Designing a minibinder against a J domain-containing protein

A lone phenylalanine sat among lysines and arginines on the strands and loops that formed the binding site of the target, a J domain-containing protein from Streptomycetaceae. An 84-residue minibinder met this surface with its second and third helices and the loop between them. Nothing was measured in a laboratory: all structures and outcomes were computed.

Target sequence: MPETNPEQVECLHEIYDPNWDEPFEGYAIRRHRITKKTPKRIFYTDDWGRTYSLDRQRLEADGEIWDRVHNRRLYLREPELPQPPKRPSVAELKQRMADAHPDRGGNDAEFIAARQKYERARRMAAR

Starting binder: MSAEFREVLRGLVEREREELLEYAGMPALFVLAVEILLQRAVVEVGYPPDDADYDELHDLLDEVENGRITAEEFLRRVDEIFAR

Modelled complex:
């Protein structure tokens, strides 16, 4: 049984947003245990024990597959998580606001825009 | 294909046969509709079906999607599989 030992389980991987109905805080990986392979299909279970199948040949050729029945993408090997969009820290936004001030060569429109970004980020961080 | 899986899938196909045939002119939609029924059957029985018959069903779906057989021919072939 070279693909299994007492502490290893072969899985498919899904990238998901665990906080989909809240402000985005990053992605996570959901793992689905592979339970059976045929020449054409890979079977796996979800956390609730339900069994699903996927096209094995396509999954193995591409390393990933979009499951059109369940609207999710599954990966054969653990994928790298997408980086969140880079966002300036609250401290960086404060510095950009200060740098946009007319005393430092900025103009009023730049200062107002930078202040709005800083104040929005500060409110999000206080949550 | 286990007798349990065959009975569940047969029931699903018979219940939806008229709707499936409405998709006959749209092979990709027909194939998706059948894939949904196959998945419902797998979930209902709770275990992987017999490898050879289940793989054959997917081979037939590929033939429908590629235009090699019609939806009606697919359903006829499925009925033959049910009869085994």
């Amino acid at each position: 049984m070279p693909e299994t030992n007492p502490e290893q389980v072969e899985c498919l991987h899904e990238i998901y947003d665990p906080n989909w109905d809240e402000p985005f805080e990053g992605y996570a990986i959901r793992r689905h245990r592979i339970t059976k392979k045929t020449p054409k299909r890979i079977f796996y279970t979800d956390d609730w024990g339900r069994t699903y199948s996927l096209d094995r040949q396509r999954l193995e050729a591409d390393g990933e597959i979009w499951d059109r029945v369940h609207n999710r993408r599954l990966y054969l090997r653990e994928p790298e998580l997408p980086q969140p969009p880079k966002r300036p820290s609250v401290a960086e936004l404060k510095q950009r606001m200060a740098d946009a001030h007319p005393d430092r060569g900025g103009n009023d429109a730049e200062f107002i825009a930078a202040r709005q970004k800083y104040e929005r980020a500060r409110r999000m961080a206080a949550r | 294909m286990s007798a349990e899986f065959r009975e569940v899938l047969r029931g699903l196909v018979e219940r939806e046969r008229e709707e499936l045939l409405e998709y006959a002119g749209m092979p990709a939609l027909f194939v998706l509709a059948v894939e949904i029924l196959l998945q419902r059957a797998v979930v209902e029985v709770g275990y992987p079906p017999d490898d050879a018959d289940y793989d054959e069903l997917h081979d037939l779906l590929d033939e429908v999607e590629n235009g090699r057989i019609t939806a009606e021919e697919f359903l006829r072939r499925v009925d033959e599989i049910f009869a085994r």

Every swap was made in the binder, on the best design so far, called the incumbent.

1. The D59Y variant's predicted binding underperformed the incumbent's. D59, on helix 3, had formed a salt bridge with target K40. Tyrosine lacks the charge for that pairing, which may explain why the variant could not be placed reliably on the target.

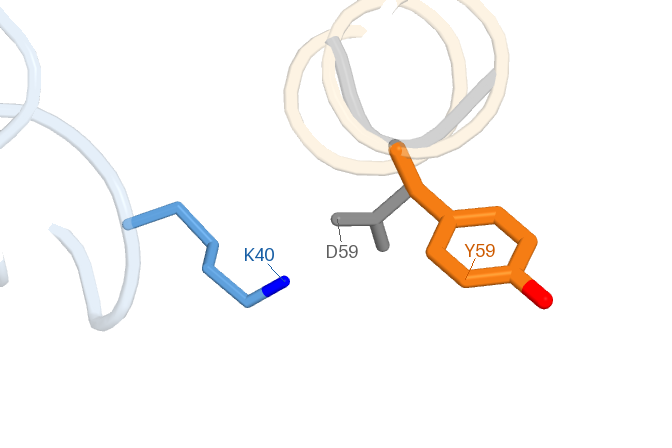
D59Y (old side chain gray, new orange) is laid onto the earlier pose beside target K40 (blue). Dashes in these pictures mark polar contacts in a single prediction; the text counts only contacts that most of the models share.

2. In prediction, E35D/I36A performed worse than the incumbent. On helix 2, E35 had paired with target R68, while I36 only grazed target V69. The variant had no dependable pose. Aspartate keeps the charge but may have fallen short of the arginine, although the smaller alanine could also have been responsible.

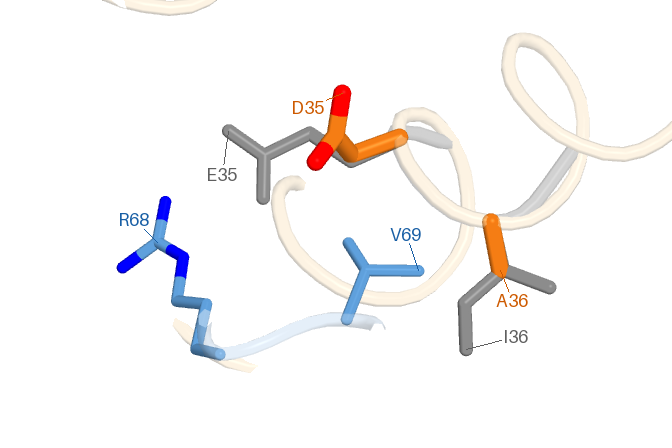
E35D/I36A is laid onto the earlier pose with target R68 and V69.

3. The computed binding call for V42T/D59M was essentially no change. V42, on helix 2, had rested against target T51, whereas threonine packed and hydrogen-bonded against target N71. M59 gave up the salt bridge to target K40 and found no lasting partner. The binder had shifted to a different pose, so the tie said little about either swap in the original one. The starting design remained the incumbent.

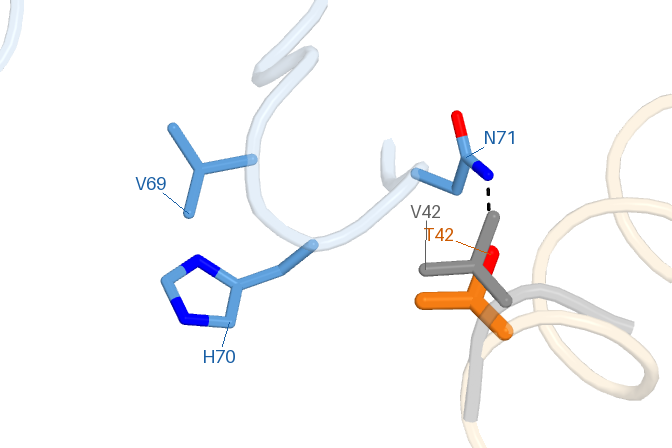
V42T is shown with target V69, H70 and N71, the old binder laid onto the new pose.

4. With V43E, the binder was predicted to bind about as before. V43, on helix 2, had packed against target R50. A glutamate might have paired with that arginine, but it merely brushed target T51 and Y52. The swap was not kept.

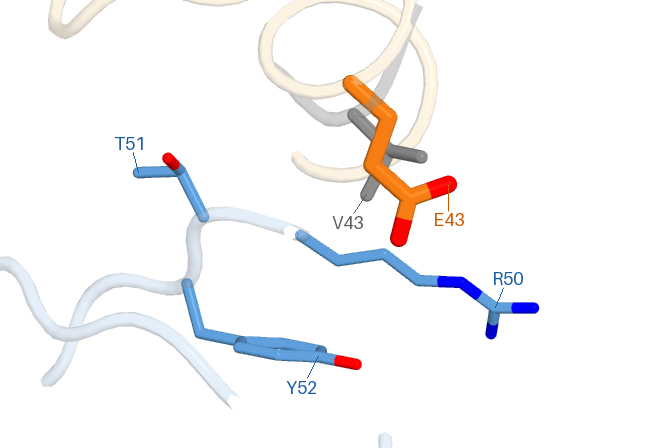
V43E is shown with target R50, T51 and Y52.

5. One would expect Y47Q/H58S to bind more weakly than the incumbent. Y47, in the loop, had scarcely reached target T51, but H58, on helix 3, both packed against and hydrogen-bonded to target R41. The variant's placement was uncertain. Serine is probably too short to replace histidine there, though the two swaps were not separated.

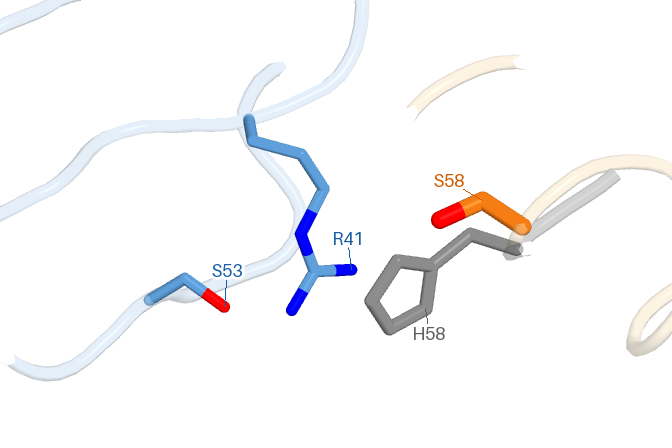
H58S is laid onto the earlier pose with target R41 and S53.

6. Carrying Y54T/H58Y, the binder was modelled as binding less readily. Y54, on helix 3, had lain against target R41 and F43 and hydrogen-bonded to target S53, while H58 held the same arginine. Threonine removed one ring and tyrosine enlarged the other. Either could have spoiled the fit, and no convincing complex emerged.

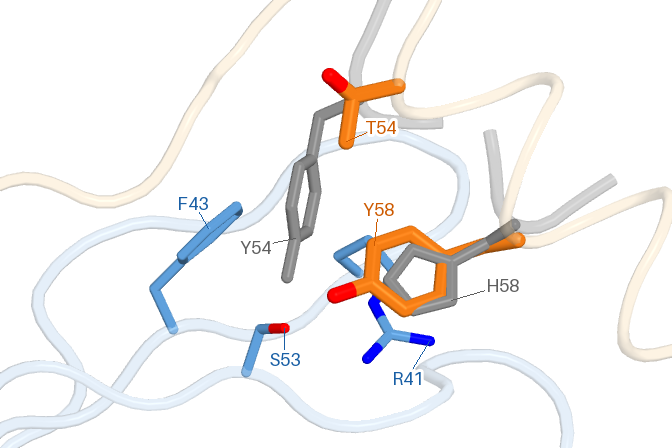
Y54T/H58Y is shown with target R41, F43 and S53.

7. Predicted binding of I36A/P49E fell below the incumbent's. I36 had made only glancing contact with target V69, whereas P49, in the loop, had packed on target F43. The variant found no secure pose. Glutamate is flexible and a poor partner for an aromatic face, but I36A had also appeared in variant 2 and remained a suspect.

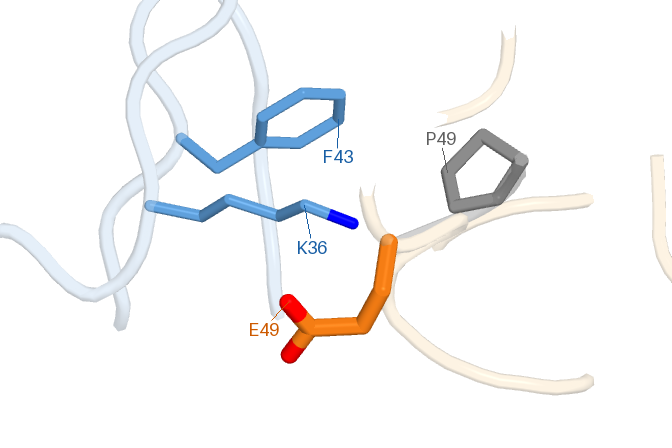
P49E is laid onto the earlier pose with target K36 and F43.

8. Against the target, E35N/E65Q was computed to perform worse. E35 and E65, on helices 2 and 3, had both formed salt bridges with target R68. Amides can still hydrogen-bond, but they left this arginine without its countercharges, a likely reason that the pose became unreliable.

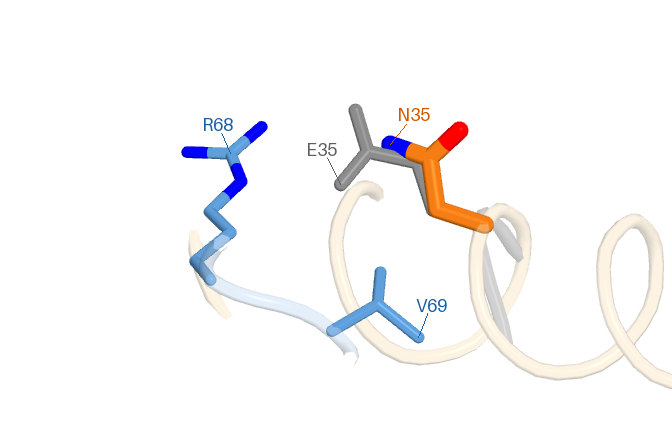
E35N is laid onto the earlier pose with target R68 and V69.

9. The predicted call for Y54W was a loss. Tryptophan kept an aromatic ring for target R41 and F43, but added bulk and lacked the hydroxyl suited to bonding with target S53. No trustworthy pose resulted. This single swap suggested that the position needed tyrosine's particular shape or polarity.

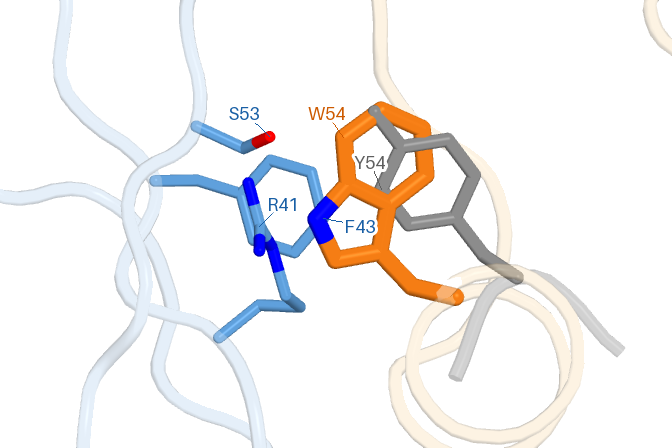
Y54W is laid onto the earlier pose with target R41, F43 and S53.

10. With V43D in place, the binder was predicted to bind more tightly, and this variant became the incumbent. Valine's packing on target R50 gave way to light contact with target R50 and T51, which hardly explained the gain. Attraction to the arginine was plausible, but glutamate had brought no benefit, so aspartate's shorter reach presumably mattered too.

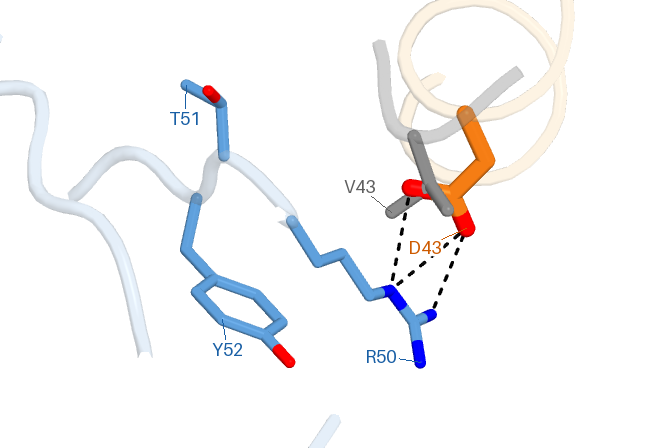
V43D is shown with target R50, T51 and Y52.

11. D43V/D50E would be expected to bind far more weakly than the new incumbent. It withdrew the aspartate near target R50 and lengthened the loop residue D50, which had packed and formed a salt bridge with target K36. The binder lost its defined position. Because the starting design had docked with V43, the longer acid at position 50 probably shared the blame.

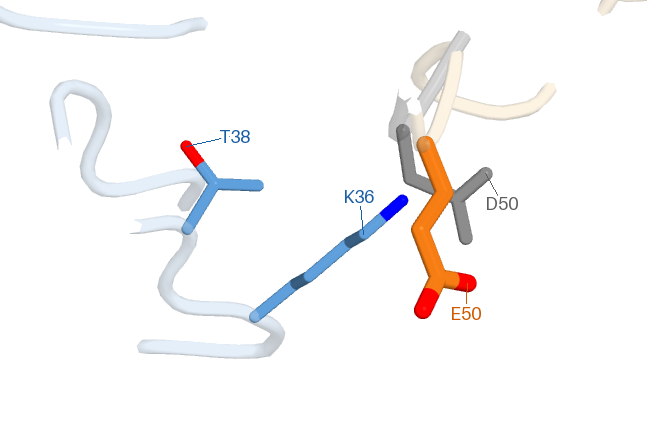
D50E is shown with target K36 and T38.

12. Bearing D55K, the binder was predicted to bind much less readily. D55, on helix 3, had hydrogen-bonded to target T38 and packed against target K40. Lysine cannot accept such a bond and would bring a positive charge beside that target lysine. Both effects probably contributed to the lack of a credible pose.

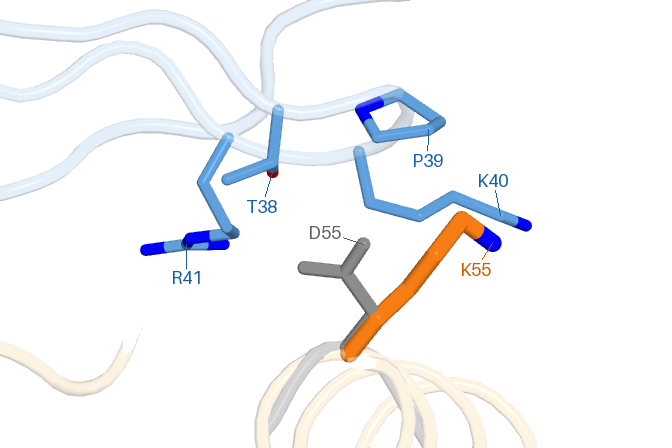
D55K is laid onto the earlier pose with target T38, P39, K40 and R41.

13. Modelled binding of D62I/E65F fell far short of the incumbent's. On helix 3, D62 had paired with target R58, despite lying near the like-charged target D55, and E65 had paired with target R68. The variant could not be docked with confidence. Hydrophobic replacements removed both salt bridges, apparently outweighing any relief from repulsion.

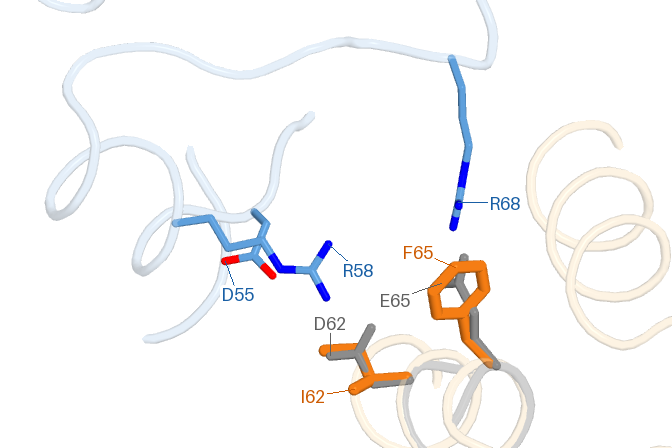
D62I/E65F is laid onto the earlier pose with target D55, R58 and R68.

14. In prediction, V42L performed better and became the incumbent. Valine had packed on target T51, while the longer leucine reached target Y52. Contacts seen in the starting design also returned: binder P49 packed on target F43, and binder Y54 packed on target R41 and hydrogen-bonded to target S53. Leucine may therefore have helped to seat the whole interface.

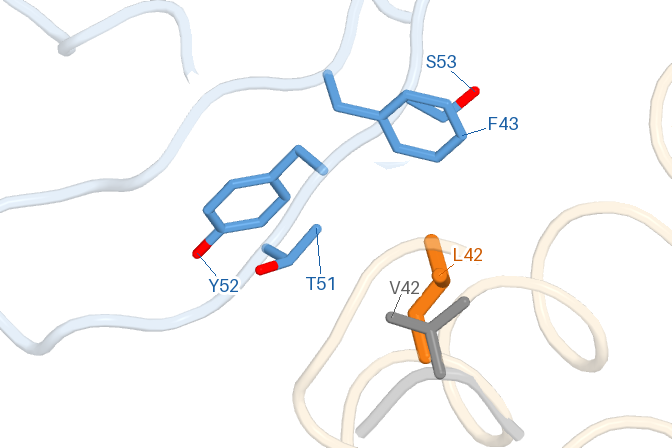
V42L is shown with target F43, T51, Y52 and S53.

15. The computed call for E65I was a loss. The salt bridge to target R68 disappeared, and isoleucine made no persistent contact in its place. This swap isolated a position previously changed only in pairs, and indicated that its acid was useful even with binder E35 available to the same arginine.

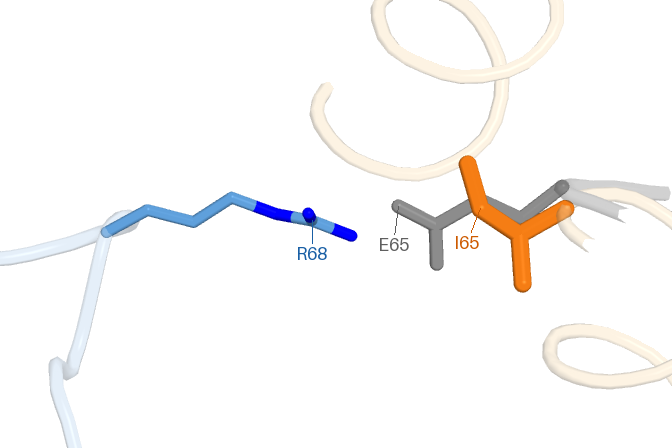
E65I is shown with target R68.

16. Once D59Y/R68E was adopted, the binder was predicted to bind more tightly, and both swaps were carried forward. Y59 packed on target K40 in place of the former salt bridge. Binder H58 also gained packing on that lysine, and binder D62 took over the charge pairing. Binder position 68, in a loop, made no stable target contact as either residue. D59Y alone had lost in variant 1, so its value seemed to depend on context: the earlier swaps, or the added negative charge of R68E.

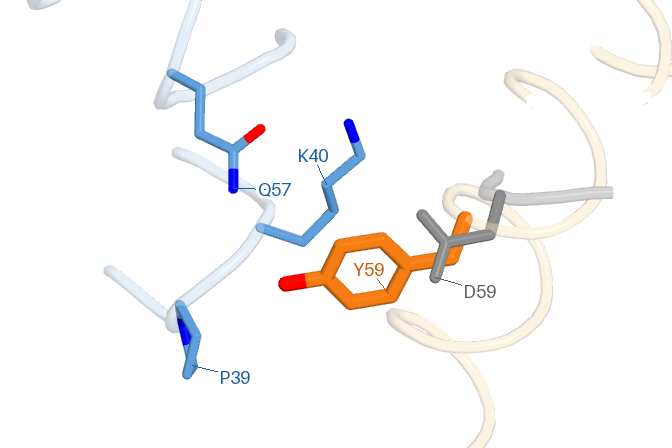
D59Y is shown with target P39, K40 and Q57.

17. One would expect Q39M/D62N to bind far more weakly than the incumbent. Q39, on helix 2, had hydrogen-bonded to the backbone of target T51 and packed on target H70, while D62 now paired with target K40. Methionine lacks the amide for the first bond and asparagine the charge for the second. Either loss could explain why no reliable pose remained.

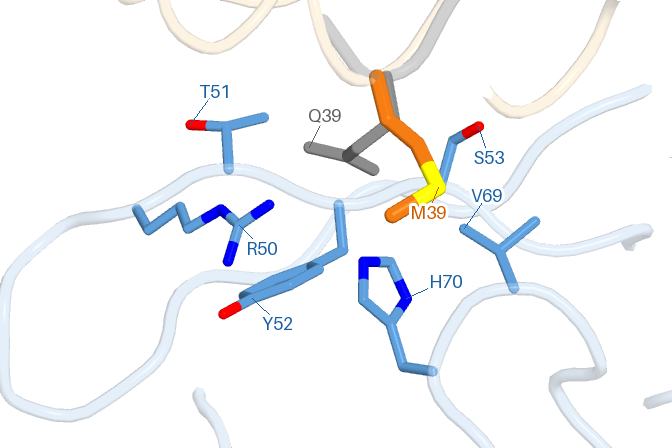
Q39M is laid onto the earlier pose with target R50, T51, Y52, S53, V69 and H70.

The best design was variant 16, carrying V42L/V43D/D59Y/R68E. It was predicted to bind far better than the starting design, with a confidently modelled interface.

Final binder: MSAEFREVLRGLVEREREELLEYAGMPALFVLAVEILLQRALDEVGYPPDDADYDELHYLLDEVENGEITAEEFLRRVDEIFAR

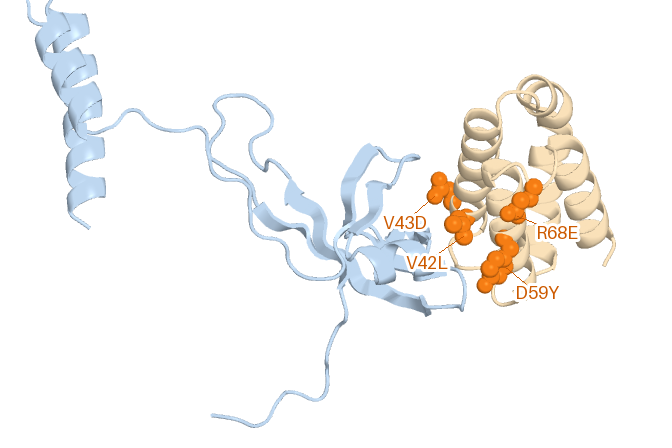
The final complex is shown with the target pale blue, the binder pale orange and the changed side chains as orange spheres.

The predictions favored a binder that met this target's basic residues with well-placed acids. In the final model, binder E35 and E65 paired with target R68, binder D43 with target R50, binder D50 with target K36, and binder D62 with target K40. Binder D55 hydrogen-bonded to target T38 and the backbone of target K40. Length seemed to matter alongside charge, most clearly in the preference for aspartate at position 43.

Between these charges, the preferred design packed binder P48, P49 and Y54 around target F43, set binder H58 against target R41, and kept binder Q39 bonded to the target backbone. Binder L32 rested on target R68 and V69. Leucine was favored at position 42, although it was not among the final model's main contacts, and tyrosine at 59 only in combination with other swaps. The changes to avoid were a lysine at 55, a tryptophan at 54 and a hydrophobic residue at 65. Paired swaps also argued, less directly, against disturbing binder E35, Q39, P49, D50, H58 or D62.